The target is NirD, the small subunit of nitrite reductase from Nocardiopsis.

Target sequence: MTTTAPATTTHTWITACPTHHLHPEDPLAVLMPDHTQLVLVRTHTGHLHALDNIDPYTGAAVLARGIIGDHHGRPTLTSPLLKHTFDLNTGHSLTDPHTRLNTHPVRTRNHHIQIHTRPEQDTHTP

Starting binder: MKIILPDVKVKKSKSGYDVLEGIYNSPDYKEYSTNPKDGEVNLPDKKIKVLVALIPPIEEGKVKIQVVPQDIEDIEILKKYKTLEVSFKLVKID

The two are predicted to dock like this:
């Protein structure tokens, strides 16, 4: 009997939650099919963001307990533990630009929020 | 709810905010919200406030549970124990 290996690469949209489950300024943790844990954010302007949920400074999966803010016009997420702050558009830490959360494309379809399984490439400089 | 985390390990971080981790058998973990939860570690003489985070899975039916003291000073107290009793609320995904 031969064992079929699972697909090792997936480039698809997954359904994360109904749109009404994601309240502005109230981040929500989402588990991706590859077991990556992301935080899903809706800002007060209505924009959607999906980023890694693990705080890279602690290794704790706590960014969904973070606070959404604004730093000189840039929307941010601040970790609950040591107050490290990340740019929601790029994932870069404001205190150490070489530290970055992965970001994922996000969209609304059929009253649900969808997240793409492939992280965005870092095309921005701090 | 209340769970027992055996064989708790310390996950060191370069920031000094270490995290306690244990494996919990949860056959239906996919049905529960992974949002970090408010919780308490129950010690013989006090309760310590923590965040409880779920990191699925090493194996099907198991979940890694991170226990993160809300006060960094409490990590030194919690590190003394190999087994932790943790109270928190599991929330099913509707």
């Amino acid at each position: 009997m031969t064992t079929t290996a699972p697909a090792t690469t997936t480039h698809t949209w997954i359904t994360a939650c109904p749109t009404h489950h994601l309240h502005p300024e109230d981040p929500l943790a989402v588990l991706m099919p590859d077991h990556t844990q992301l935080v899903l954010v809706r800002t007060h302007t209505g924009h959607l963001h999906a980023l890694d949920n693990i705080d890279p400074y602690t290794g704790a999966a706590v960014l969904a307990r973070g606070i959404i803010g604004d730093h000189h016009g840039r929307p941010t997420l601040t970790s609950p533990l040591l107050k490290h702050t990340f740019d929601l558009n790029t994932g870069h830490s404001l205190t150490d630009p070489h530290t970055r959360l992965n970001t994922h494309p996000v969209r609304t379809r059929n009253h649900h929020i969808q997240i793409h399984t492939r992280p965005e490439q870092d095309t921005h400089t701090p | 709810m209340k769970i027992i985390l055996p064989d708790v390990k310390v996950k060191k971080s370069k920031s000094g905010y270490d995290v306690l981790e244990g494996i919990y058998n949860s056959p239906d973990y996919k049905e529960y919200s992974t949002n970090p939860k408010d919780g308490e570690v129950n010690l013989p003489d006090k309760k310590i406030k923590v965040l409880v985070a779920l990191i699925p899975p090493i194996e099907e039916g198991k979940v890694k549970i991170q226990v993160v003291p809300q006060d960094i000073e409490d990590i030194e107290i919690l590190k003394k124990y190999k087994t932790l009793e943790v109270s928190f609320k599991l929330v099913k995904i509707d």

Every structure here is computed, and every binding verdict is a prediction drawn from those structures rather than a measurement.

## Design 1: position 17

Q: If we make the binder replacement Tyr17→Phe, do we lose affinity?

A: Yes, predicted affinity falls. Both rings rest against target Thr58, Leu81 and Leu82 from a binder loop, so the contacts don't explain the loss. The missing hydroxyl may suit this partly polar spot.

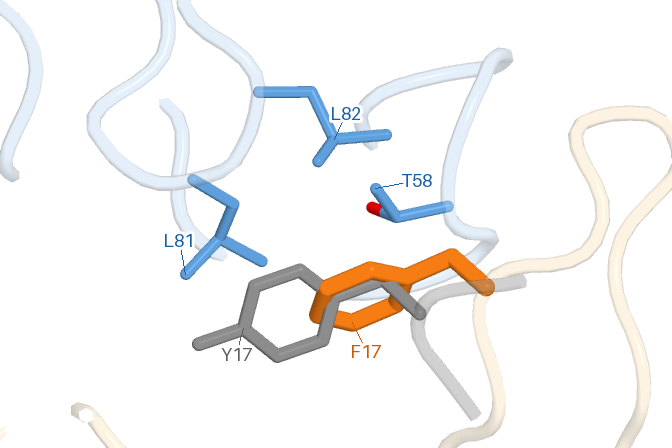
Tyr17→Phe beside target Thr58, Leu81 and Leu82, with the old side chain gray, the new one orange and the target blue. Throughout, dashed lines are the polar contacts of just the one model drawn; the description keeps to bonds found in a majority of the models.

## Design 2: positions 15 and 35

Q: Is Ser15→Thr with Asn35→Gln a downgrade from the incumbent?

A: No, a predicted upgrade, and it becomes the incumbent. Both sit in loops. Thr15 keeps serine's hydrogen bond to the target's Tyr57 backbone and adds contact with Leu82. Asn35 bonded only to the target backbone at Ala29, while the longer Gln35 also reaches Pro27 and Ala64. Either replacement could be responsible.

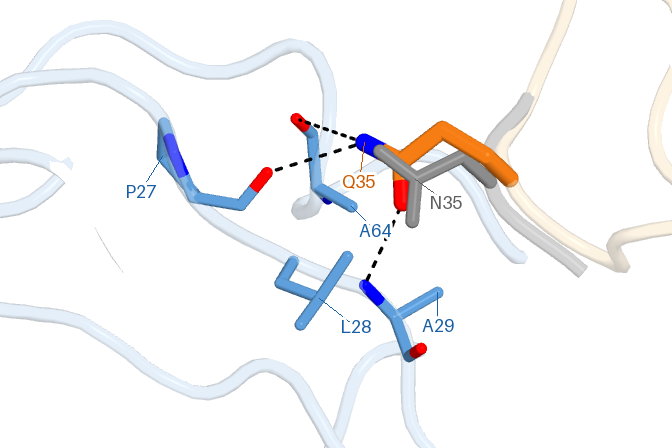
Asn35→Gln with target Pro27, Leu28, Ala29 and Ala64.

## Design 3: positions 15, 53 and 64

Q: Should I expect Thr15→Asn, Ala53→Pro and Lys64→Ile to leave binding intact, or change it?

A: Change it for the worse, by prediction. Asn15 loses threonine's hydrogen bond to target Tyr57 and its contact with Leu82, though binder Ser13 picks up a Tyr57 bond. Pro53 still meets target Ala61 but may strain its strand. Strand position 64 stays off the interface.

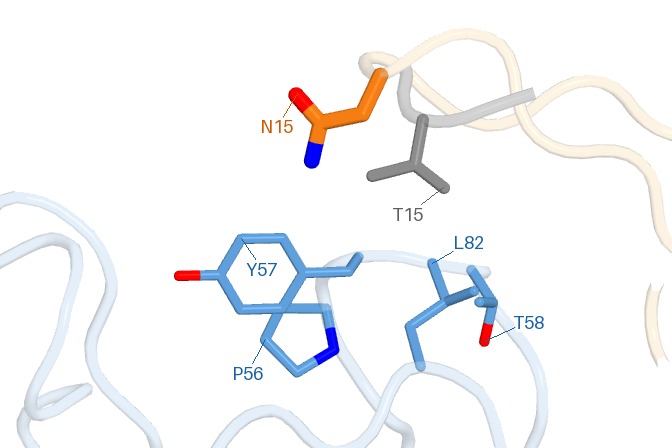
Thr15→Asn with target Pro56, Tyr57, Thr58 and Leu82.

## Design 4: positions 38 and 69

Q: Is Asp38→Glu with Pro69→Phe favourable or unfavourable for binding?

A: Unfavourable, in the model. Glu38 keeps the salt bridge to target Arg65, and Phe69, like the proline, only grazes target Leu81. Binder Val19 loses target Ala60, but these two strand replacements leave little else to explain the decline.

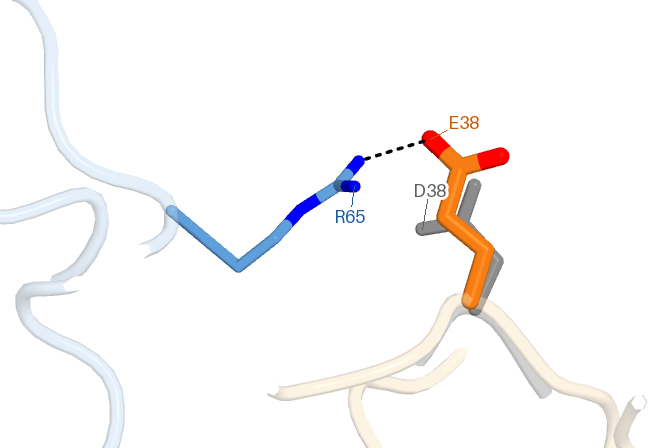
Asp38→Glu with target Arg65.

## Design 5: position 33

Q: Is Ser33→Asn predicted to improve on the incumbent?

A: No, it is a large step backward. Neither residue holds a steady target contact, but nearby binder Gln35 loses its bonds to target Pro27 and Ala64. Serine may help shape this loop.

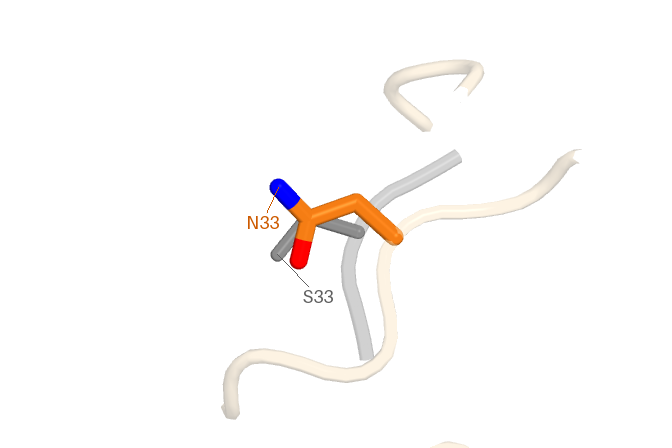
Ser33→Asn, with no target residue close enough to draw.

## Design 6: positions 15 and 36

Q: How would binding shift if the binder took on Thr15→Tyr and Pro36→Leu?

A: It would likely weaken sharply, and the model cannot place the binder reliably. Thr15 had bonded to target Tyr57, and Pro36 had nestled against target Val62, Ala64 and Arg65. Larger side chains may not fit these loop sites.

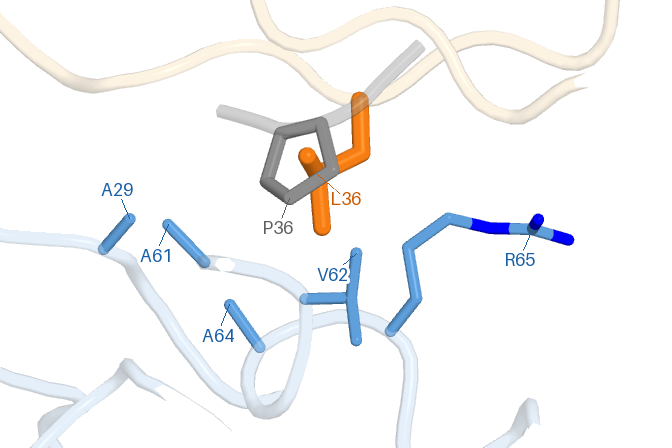
Pro36→Leu with target Ala29, Ala61, Val62, Ala64 and Arg65.

## Design 7: position 12

Q: Does Lys12→Glu cost us affinity?

A: No, predicted affinity rises, and Glu12 is carried forward. This loop position has no steady target contact before or after, so any benefit from reversing its charge is presumably indirect.

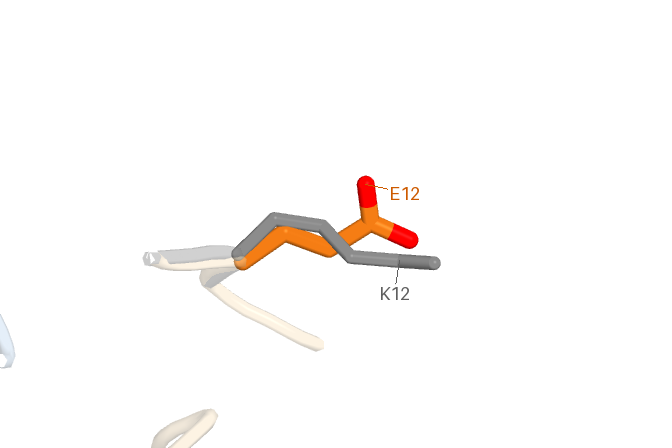
Lys12→Glu, with no target residue near enough to show.

## Design 8: positions 21, 34 and 71

Q: Should Glu21→Gln, Thr34→Ile and Asp71→Glu together count as a downgrade?

A: No, the prediction is a lateral move, and the incumbent stays. Loop residue Thr34 only brushed target Ala29 and Gln37, whereas Ile34 lies against both, plus Val30 and Leu31. Binder Gln35, however, loses its bonds to target Pro27 and Ala64, perhaps cancelling the gain. Positions 21 and 71 remain off the interface.

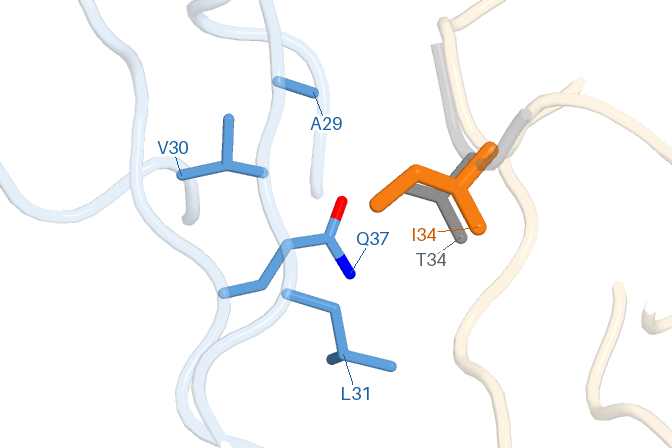
Thr34→Ile with target Ala29, Val30, Leu31 and Gln37.

## Design 9: positions 21 and 58

Q: Will Glu21→Gln with Ile58→Lys preserve binding, or change it?

A: Change it, much for the worse, the model says. Neither strand position 21 nor loop position 58 steadily touches the target before or after, so contacts offer no explanation.

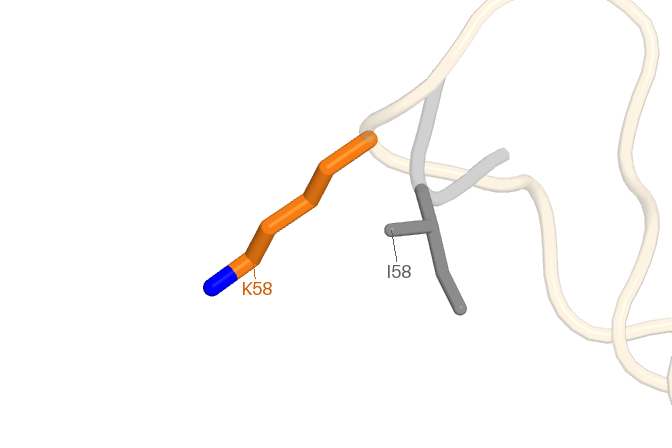
Ile58→Lys, with no target residue within drawing range.

## Design 10: positions 6, 37 and 58

Q: Are Pro6→Lys, Lys37→Glu and Ile58→Lys favourable or unfavourable together?

A: Favourable, by prediction, and all three join the incumbent. Lys58 now lies against target His35 and hydrogen-bonds to Thr36, while binder Tyr29 also gains target His35. On the strands, Lys6 makes no steady contact, and Glu37 only skims target Arg65, though its charge suits that neighbour better than lysine's. Lys58 also appeared in design 9, so its effect seems to depend on context.

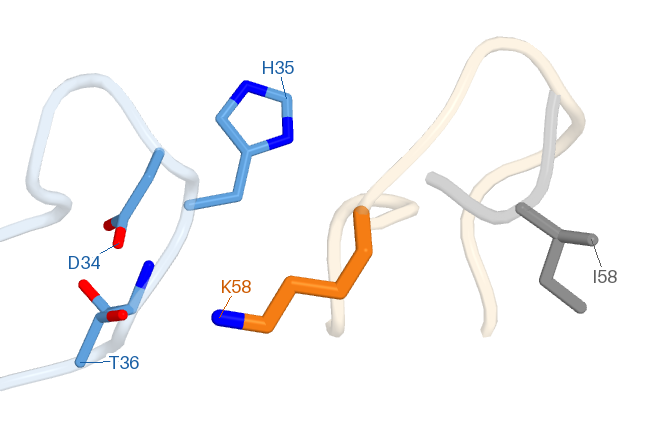
Ile58→Lys with target Asp34, His35 and Thr36, the old binder laid onto the new pose.

## Design 11: positions 11 and 57

Q: Is Lys11→Leu with Pro57→His predicted to be an improvement?

A: No, a step backward. Strand position 11 gives up a faint contact with target Gly59. His57 loses the backbone hydrogen bond that Pro57 made to target His35, suggesting that proline's rigidity positions this loop.

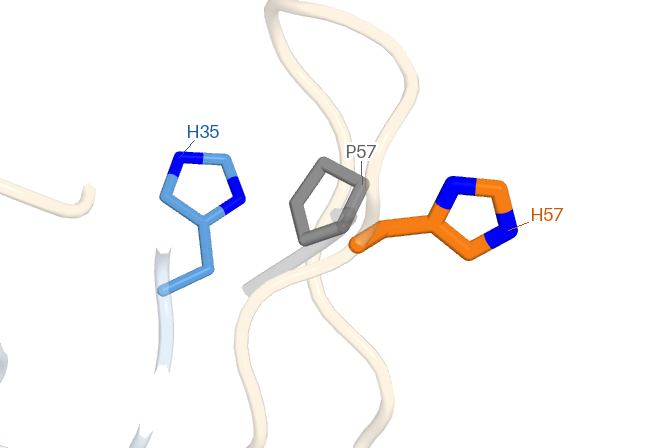
Pro57→His with target His35.

## Design 12: positions 17 and 51

Q: What happens to binding with Tyr17→Gln and Leu51→Tyr?

A: It would probably weaken greatly. Gln17 loses target Leu81, and binder Thr15 loses target Leu82. On its strand, Tyr51 keeps leucine's contacts with target Val62 and Arg65 and adds Pro80 and Leu81. That extra reach may not make up for the ring missing at 17, or may itself crowd the site.

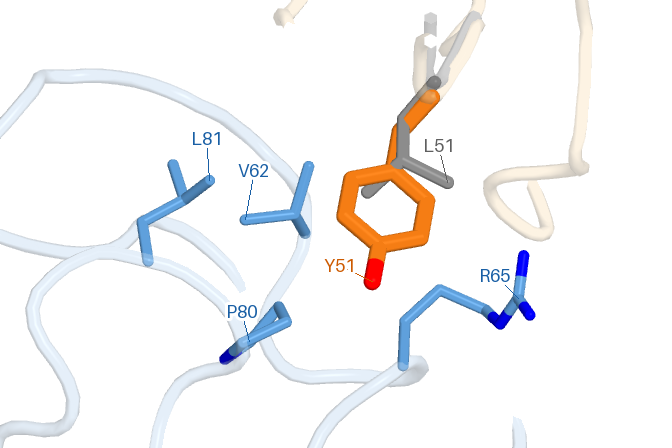
Leu51→Tyr with target Val62, Arg65, Pro80 and Leu81.

## Design 13: positions 35 and 57

Q: If we make Gln35→Ile and Pro57→Leu, do we lose affinity?

A: Yes, predicted affinity falls steeply. Ile35 touches target Leu28, but its nonpolar side chain cannot reproduce glutamine's bonds to the target backbone. Leu57, like His57 earlier, loses the bond to target His35. Both losses plausibly contribute.

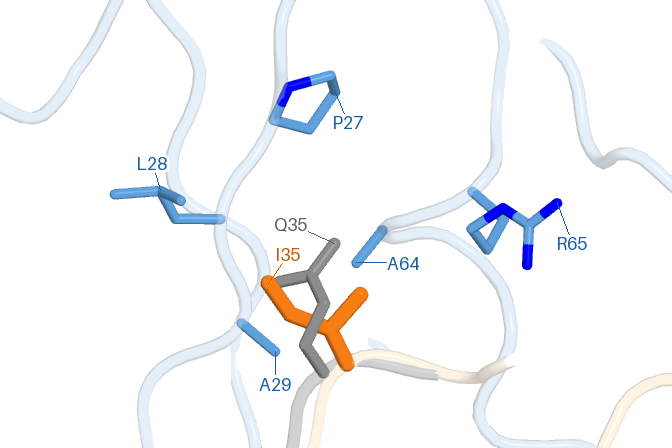
Gln35→Ile with target Pro27, Leu28, Ala29, Ala64 and Arg65.

## Design 14: positions 19, 36 and 56

Q: Is the variant with Val19→Ile, Pro36→Leu and Pro56→Arg a downgrade?

A: Yes, a large predicted one. Strand residue Ile19 keeps target Ala60, and loop residue Arg56 keeps target Leu31 and His35, but Leu36 loses target Ala64. Binder Tyr29 and Thr34 also lose contacts. Removing two prolines may loosen the loops.

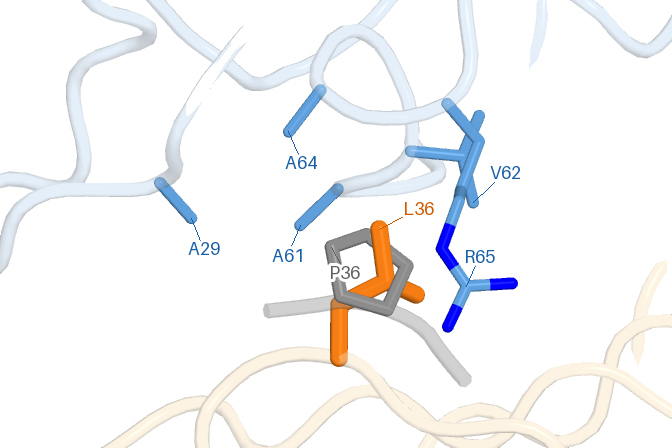
Pro36→Leu with target Ala29, Ala61, Val62, Ala64 and Arg65.

## Design 15: positions 13, 17 and 35

Q: Should I expect Ser13→Thr, Tyr17→Phe and Gln35→Phe to leave binding intact?

A: No, expect it to worsen greatly, with no dependable modelled complex. Loop residue Ser13 had rested against target Thr58. Phe17 was already unfavourable alone, and Phe35 lacks the amide suited to the target backbone, but the blame cannot be apportioned.

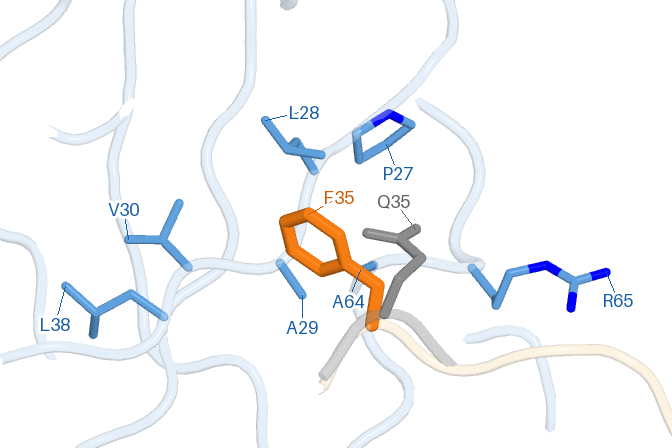
Gln35→Phe on the earlier design's pose, near target Pro27, Leu28, Ala29 and Ala64.

## Design 16: positions 35 and 51

Q: Is Gln35→Arg with Leu51→Lys favourable or unfavourable?

A: Strongly unfavourable by prediction, and the binder's placement becomes uncertain. Both original residues sat near target Arg65, so two new positive charges may be repelled. Lysine is also a poorer partner than leucine for target Val62.

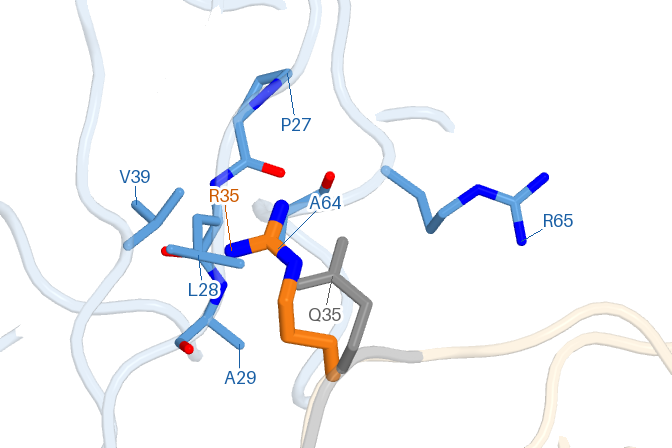
Gln35→Arg on the earlier design's pose, near target Pro27, Ala29, Ala64 and Arg65.

## Design 17: position 38

Q: Is Asp38→Leu predicted to beat the incumbent?

A: No, it falls behind. Uncharged leucine loses the salt bridge to target Arg65. Binder Glu37 forms one instead, apparently without fully compensating, and binder Lys58 loses its bond to target Thr36.

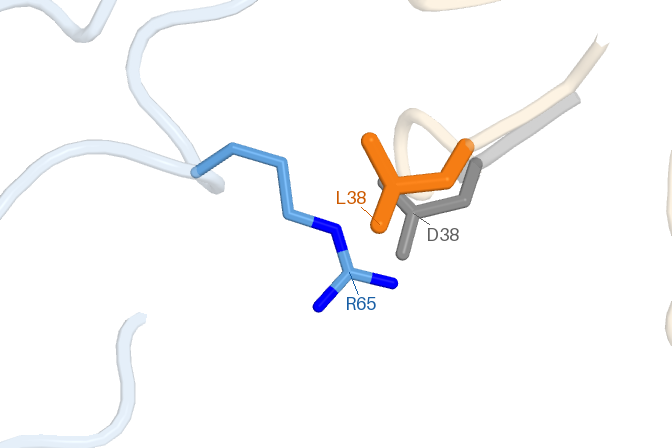
Asp38→Leu with target Arg65.

## Design 18: positions 35, 53 and 54

Q: How would binding shift with Gln35→Arg, Ala53→Glu and Leu54→Phe?

A: It would likely weaken severely, and no credible complex emerges. Besides replacing Gln35, this design enlarges two strand residues: Ala53, close to target Ala61, and Leu54, whose backbone bonded to target Gln37. Crowding is possible, but no replacement is isolated.

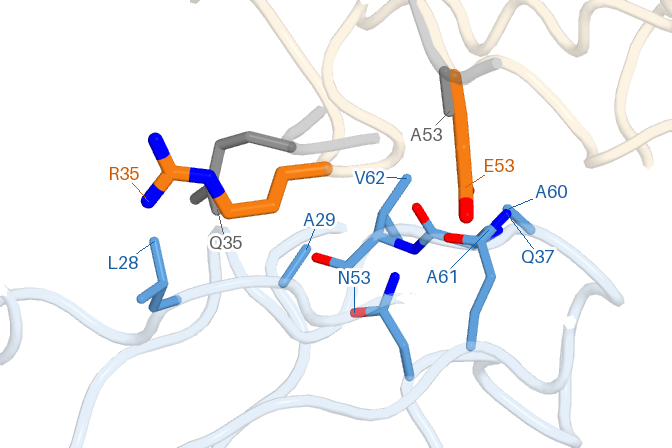
Gln35→Arg and Ala53→Glu on the earlier design's pose, near target Leu28, Ala29, Gln37, Ala61 and Val62.

## What the predictions favor

Design 10 is the best overall, predicted to bind far better than the start. It carries Pro6→Lys, Lys12→Glu, Ser15→Thr, Asn35→Gln, Lys37→Glu and Ile58→Lys.

Final binder: MKIILKDVKVKESKTGYDVLEGIYNSPDYKEYSTQPEDGEVNLPDKKIKVLVALIPPKEEGKVKIQVVPQDIEDIEILKKYKTLEVSFKLVKID

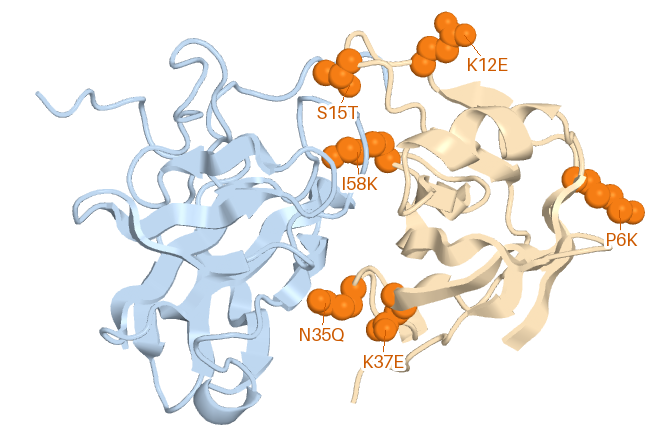
The final complex, target pale blue and binder pale orange, with side chains that differ from the start as orange spheres.

The predictions favor a binder that hydrogen-bonds to NirD's exposed backbone: Gln35 to target Pro27, Ala29 and Ala64, Thr15 to target Tyr57, and Gln66 to target Gly59 and Ala61. They also favor Tyr17 against target Leu81 and Leu82, Leu51 against target Val62, and Asp38 opposite target Arg65. The binder's prolines at 36, 56 and 57 appear worth keeping, and Lys58 can engage target His35 and Thr36 in a suitable context.

The predictions disfavor bulky or nonpolar replacements at binder positions 15 and 35, and added positive charge near target Arg65, though this evidence comes from combined replacements. Residues without contacts deserve care too, since Ser33 and Glu12 are each favored over the alternative tried.